The binder covered a patch on a Staphylococcus PTS EIIA type-2 domain-containing protein, where a hydrophobic face formed by a helix and neighbouring loops was ringed by charged side chains.

Target sequence: MSHLFSKESVFVSNATSKEEVFAEVSEALIKSGVVKENFLEHVLEREKNYPTAISLANISKAYPNVAIPHTEPEFVNNTKIVPVKLTNSLVFQNMSSPHKDITVDFLFVILNADKASQVHLLSDLVAFFETQDKDALAEFFTLTDTDAIYDYLQANFKF

Starting binder, 65 residues in three helices: EQDEDVEDAMKRLEEAEEKAKQGDPYAVFEFADMVFAFEIMFKGNEEMMEFFKEMEKIFEELMKQ

The binder's second helix lay across the patch, with F36 among target I68, M95, L122, L125 and V126, and D33 paired with target R46 and H70. Its first helix ran past the target loop from M95 to K100. All structures and effects described here came from a prediction model, and real binding may differ.

## Mutant 1: K21Q

K21Q left computed binding about where it was. Neither lysine nor glutamine at this first-helix position made a lasting contact with the target, and the starting design stayed.

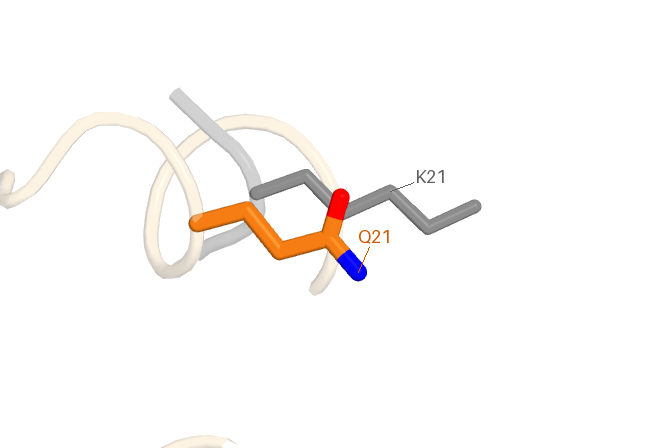
K21Q is shown with no target residue near enough to draw; close-ups colour the old side chain gray, the new one orange and target residues blue. Each close-up shows one of several predicted models, with close polar atoms joined by dashes; some don't hold up in repeat predictions, and the text doesn't count them.

## Mutant 2: F29H, F36V

With F29H and F36V, the modelled interaction got weaker, and the binder could no longer be placed reliably. Binder F29 had rested against target E72, P73 and K115, while F36 had filled the hydrophobic centre. Valine probably covered too little of that centre, but neither swap was tested alone. Both were dropped.

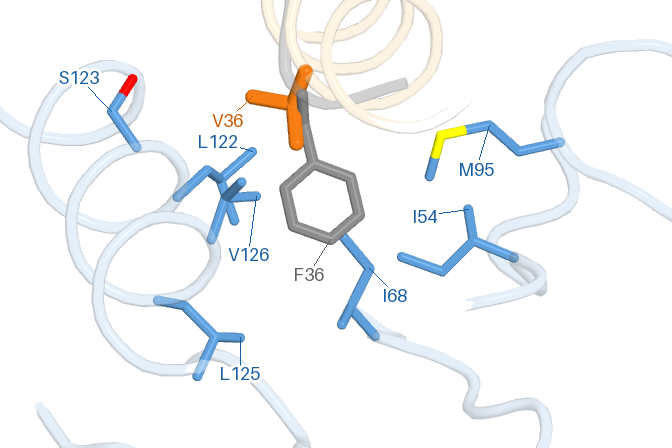
F36V is shown with target I68, M95, L122, L125 and V126.

## Mutant 3: K43R, E56F

K43R with E56F made little difference to computed binding, and neither was kept. In the loop after the binder's second helix, arginine retained lysine's contact with target I59, exchanged E130 for N58, and came near the like-charged K134. On the third helix, F56 settled against target V119 and H120, where glutamate had only grazed the surface. A gain and a penalty may have cancelled.

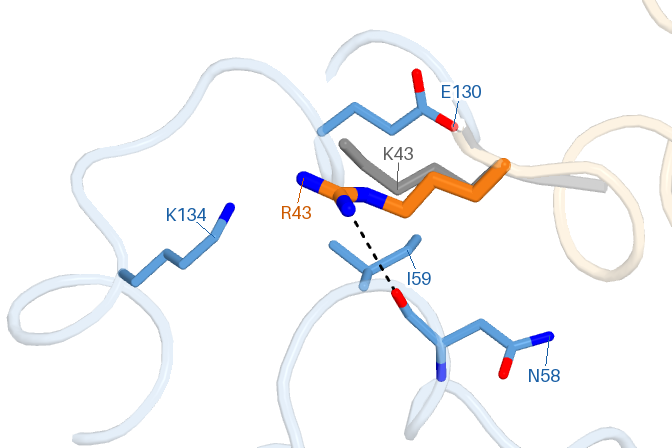
K43R is shown with target N58, I59, E130 and K134.

## Mutant 4: K43L

The modelled interface improved with K43L, which became the best design so far. Leucine touched the same target residues as lysine, I59 and E130, and binder K53 gained a hydrogen bond to target S123. Lysine had formed no salt bridge here, so an uncharged side chain plausibly suited I59 at little cost.

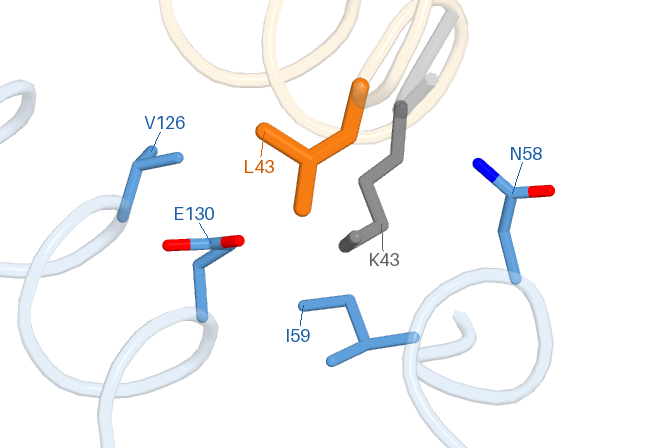
K43L is shown with target N58, I59, V126 and E130.

## Mutant 5: D33M

D33M sent computed binding down. In the middle of the binder's second helix, methionine gave up aspartate's salt bridge to target R46 and hydrogen bond to H70, and lay against I68, H70, M95 and L122. The binder shifted, taking its F29 off target P73 and K115. In this setting the greasy contacts apparently did not repay those losses, and the swap was discarded.

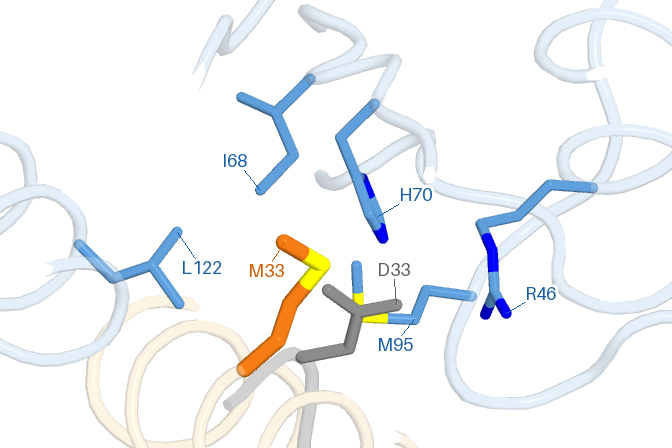
D33M is shown with target R46, I68, H70, M95 and L122.

## Mutant 6: M34K

The M34K mutant was less likely to bind, by the model, and was set aside. Binder M34 had leaned on target M95, whereas lysine merely brushed Y50. Binder R12 and D33 also lost their hold on M95, so loosening around that target methionine was a likely cause.

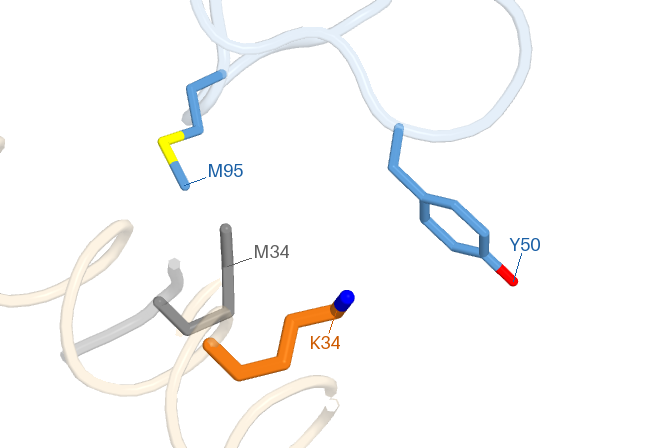
M34K is shown with target Y50 and M95.

## Mutant 7: F29G

F29G made the modelled interaction stronger and was carried forward. The binder's phenylalanine had touched target H70, P73, K115 and Q118, while glycine only skimmed R46 and Q118. Contacts were lost elsewhere too, so they did not explain the gain. Perhaps removing the ring let the second helix seat more comfortably.

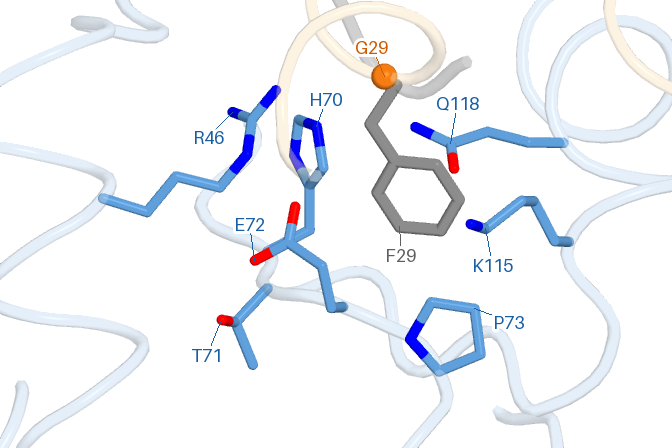
F29G is shown with target R46, H70, P73, K115 and Q118.

## Mutant 8: M34K

When M34K was tried on the G29 background, computed binding went down sharply. This time lysine stayed against target M95 and hydrogen-bonded to its backbone, while binder E39 lost its hydrogen bond to target S123. So small a change in contacts hardly accounted for the drop, though holding a charge beside M95 may have been costly in this pose. Methionine stayed.

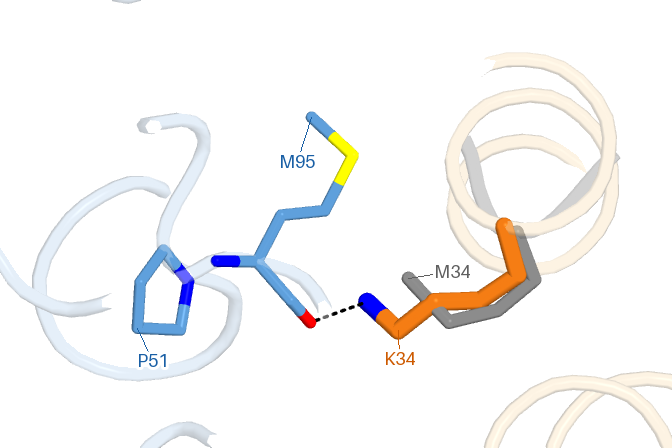
M34K is shown with target P51 and M95.

## Mutant 9: A32L, F36R, E39R, L43K

Under A32L, F36R, E39R and L43K together, the modelled interface deteriorated. The binder shifted, and its R36 hydrogen-bonded to target S123, leaving the hydrophobic cluster that phenylalanine had occupied. Binder L32 and R39 had no stable partners, and K43 touched target N58 instead of I59 and E130. Vacating the centre probably hurt, but the blame could not be divided, and none was kept.

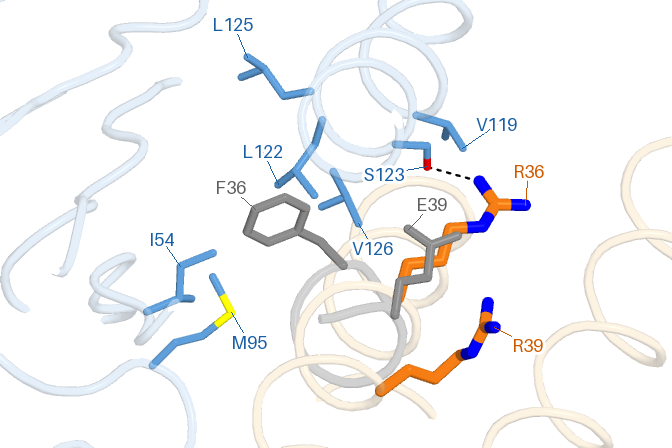
F36R and E39R are shown with target I54, M95, L122, S123, L125 and V126.

## Mutant 10: R12T, F36Y, E39R, M63F

Computed binding fell with R12T, F36Y, E39R and M63F, and the set was dropped. Binder T12 hydrogen-bonded to the backbone of target S96 instead of M95. Tyrosine lay against target V119, L122 and S123, away from phenylalanine's partners I54, I68 and M95. Binder R39 lost target S123 and V126, and F63 lost K115 and A116. Any of these losses could have contributed.

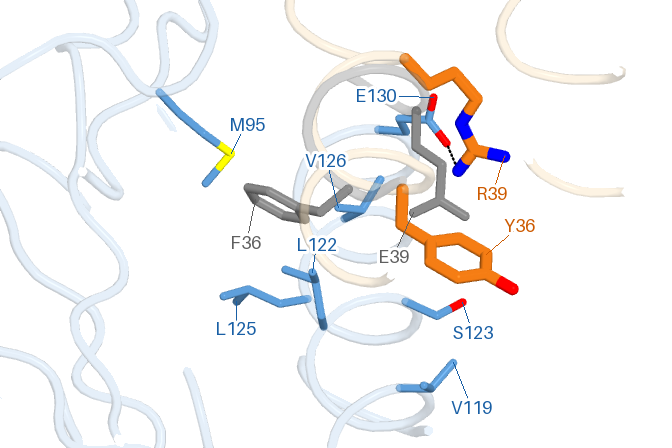
F36Y and E39R are shown with target M95, V119, L122, S123 and V126.

## Mutant 11: R12V

R12V left the modelled interaction essentially unchanged and was not adopted. Valine kept arginine's contact with target P98 but could not hydrogen-bond to the M95 backbone. A new bond between the backbones of binder A9 and target S96 may have compensated.

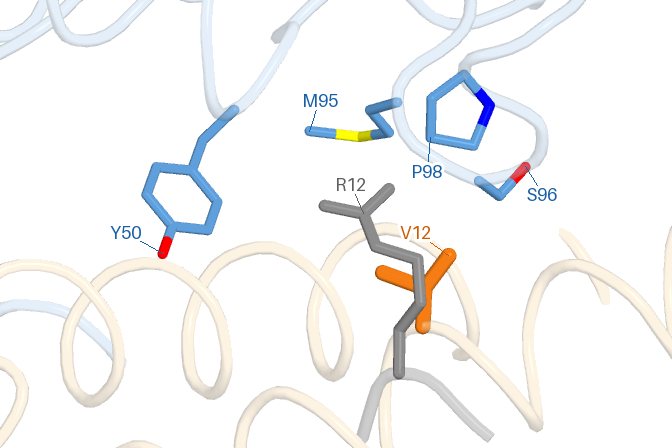
R12V is shown with target Y50, M95, S96 and P98.

## Mutant 12: R12V, D33M

Pairing R12V with D33M raised computed binding and gave a new best design so far. Binder V12 again touched target P98. M33 traded aspartate's polar bonds for contacts with target I68, H70, Q118 and L122, and as the binder shifted, its Y26 hydrogen-bonded to target R46.

Since R12V alone had been neutral, methionine appeared to make the difference here. Its opposite effect in mutant 5 suggested that it needed the room left by F29G, R12V or both.

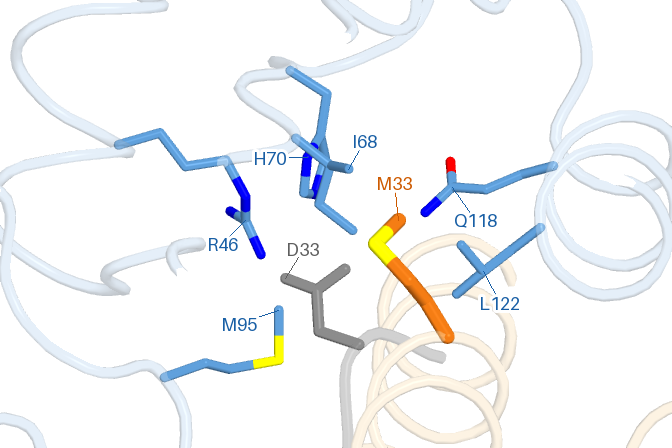
D33M is shown with target R46, I68, H70, M95, Q118 and L122.

## Mutant 13: Y26F, F36R

Y26F with F36R was more likely to bind, by the model, and both were kept. Without its hydroxyl, binder residue 26 lost the hydrogen bond to target R46, but the ring added H70 and T71 to its contacts with R46, E72 and P73. Binder F36, by then lying against target V119, L122 and S123, gave way to an arginine that stretched over V126 and A127 to a salt bridge with E130.

Unlike in mutant 9, binder M33 was there to cover the hydrophobic centre, which may have freed position 36 for the charged rim. Neither swap could be credited alone.

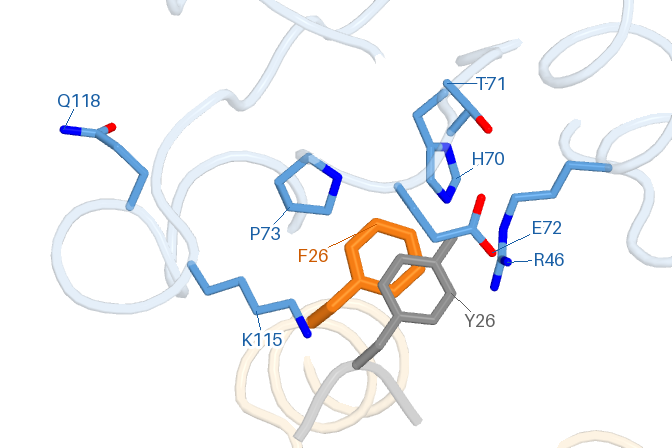
Y26F is shown with target R46, H70, T71, E72 and P73.

## Mutant 14: E1N, E7K, E18K, V28I

The modelled interaction grew stronger with E1N, E7K, E18K and V28I, and all were carried forward. Binder residue 1 still only grazed target K100, residues 7 and 18 stayed clear of the target, and I28 met target V119 as valine had. Binder M41 and F59 gained contacts with target S55 and H120, respectively. A snugger isoleucine or the binder's reduced negative charge could have helped, but the cause was unresolved.

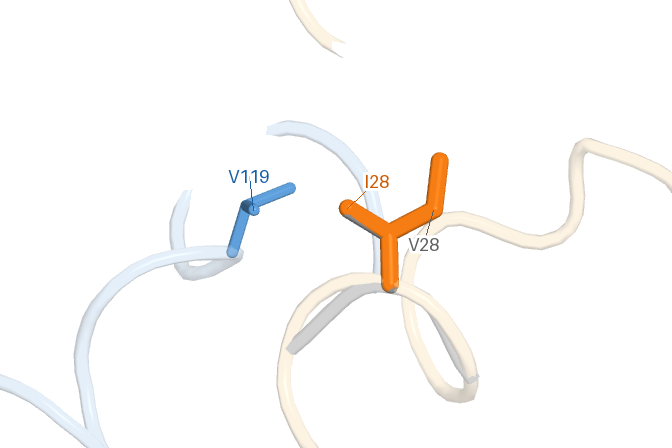
V28I is shown with target V119.

## Mutant 15: E17L, A32L, M34K, L62F

E17L, A32L, M34K and L62F together improved the modelled interface, giving the next best design so far. Binder L17 and F62 had no lasting target contacts, and L32 only skimmed target S123, as alanine had. K34 lay against target M95, which methionine by then scarcely reached.

Lysine had twice been unfavourable here. It may have been tolerated because it no longer displaced a well-seated methionine, or the other swaps may have outweighed it. The contacts offered no clear reason for the gain.

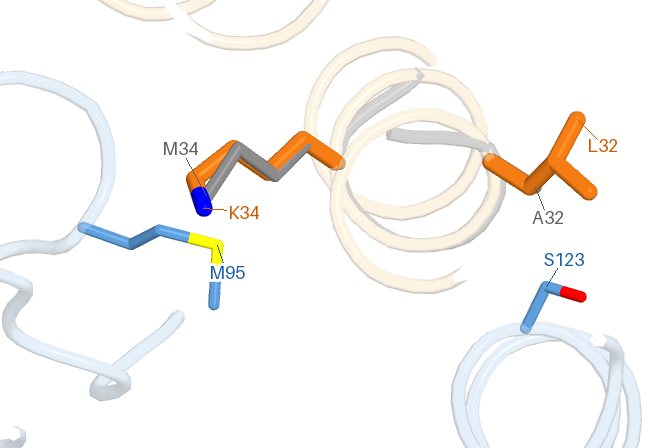
A32L and M34K are shown with target M95 and S123.

## Mutant 16: A9N, R36Y

With A9N and R36Y, computed binding dropped steeply, and neither was kept. Binder Y36 still covered target V126 and A127 and also touched S123, but the salt bridge to E130 was gone. N9 kept the backbone bond to target S96 and added a hydrogen bond to S97, while binder D8 lost S97 and E4 lost H99 and K100. Polar anchors had thus been disturbed at both ends of the interface, and either change could have mattered.

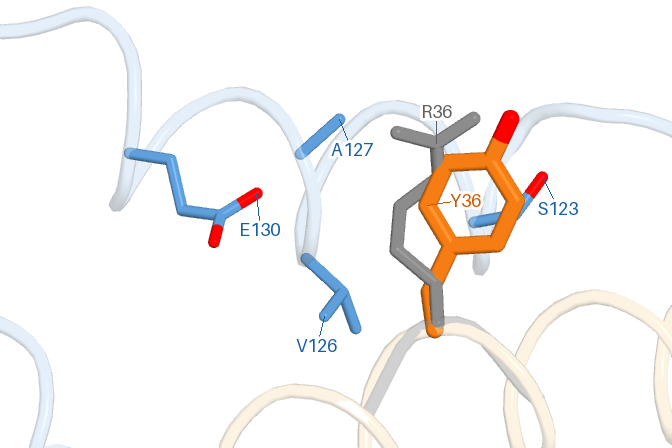
R36Y is shown with target S123, V126, A127 and E130.

## Mutant 17: D5L, K19Q, P25F, R36Q

After D5L, K19Q, P25F and R36Q, the modelled interaction was about as strong as before, so the best design so far stood. Binder L5 touched target K100 without aspartate's salt bridge, Q19 preserved the hydrogen bond to target Y50, and F25 added target V119 to proline's contacts with K115 and A116. Binder Q36 lay over target V126 and A127 and hydrogen-bonded to E130, hinting that a neutral donor could stand in for arginine, though the other swaps may have masked a cost.

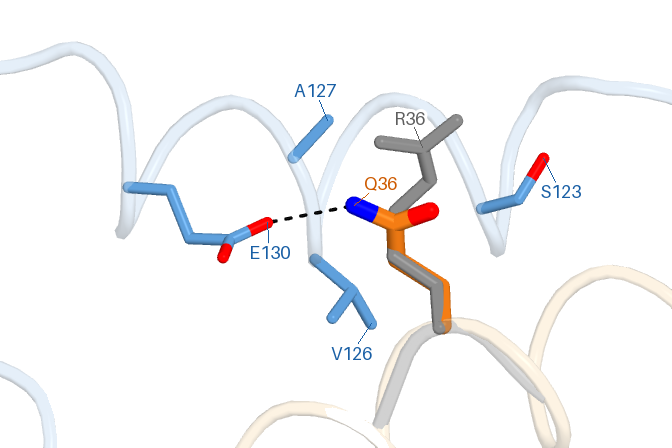
R36Q is shown with target S123, V126, A127 and E130.

## Mutant 18: I40H

I40H weakened the modelled interaction and was dropped. Near the end of the binder's second helix, isoleucine had rested against target I59 and E130 while its backbone hydrogen-bonded to N58. Histidine only touched N58, and binder A37 came off target I54. The polar ring seemingly fitted this corner less well than a branched aliphatic side chain.

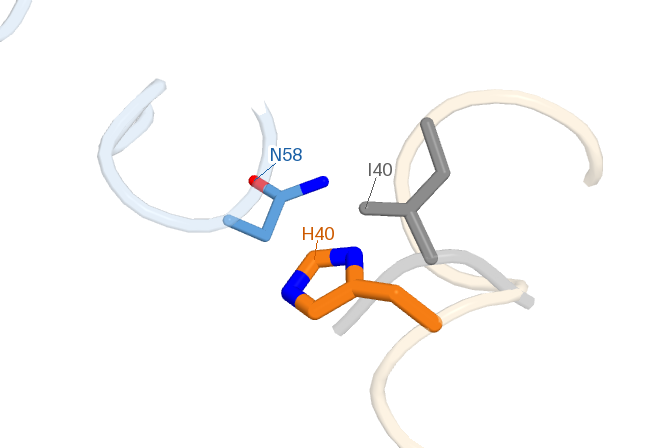
I40H is shown with target N58.

## What the target wants

Mutant 15 was the best design overall, with a confidently modelled interface and computed binding far above the start.

Final binder: NQDEDVKDAMKVLEEALKKAKQGDPFAIGEFLMKVRAFEIMFLGNEEMMEFFKEMEKIFEEFMKQ

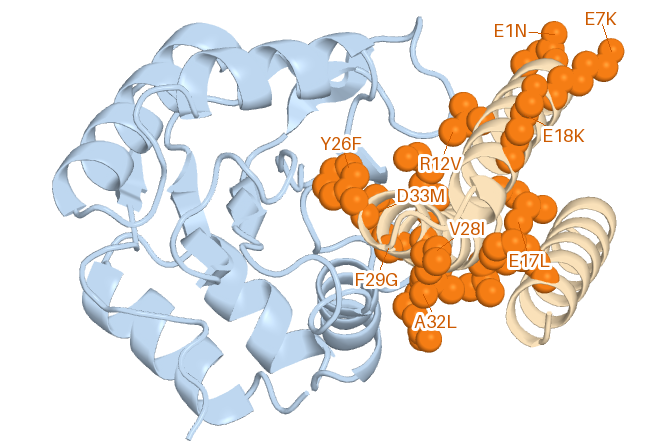
The final complex is shown with the target pale blue, the binder pale orange and side chains that differ from the start as orange spheres.

The predictions favoured a second helix that kept the target's I68, M95 and L122 covered with a hydrophobic side chain, first the binder's F36 and later M33. The methionine arrangement came with glycine at 29 and valine at 12. With it in place, the model favoured phenylalanine at 26 against target R46 and H70 to P73, together with a long hydrogen-bond donor at 36 reaching target E130. Aliphatic residues suited binder positions 40 and 43, near target N58 and I59.

Polar contacts secured the edges. Binder E30 paired with target R46 and H70, E4 and D5 with K100, D8 with S97, and the A9 backbone with S96.

The predictions argued against histidine at 40, against lysine at 34 while methionine there was well seated on target M95, and, less directly, against tyrosine at 36 or leaving the hydrophobic centre bare. Several of these preferences depended on the neighbouring residues and the binder's pose, so a swap disfavoured early could merit another try once its surroundings had changed.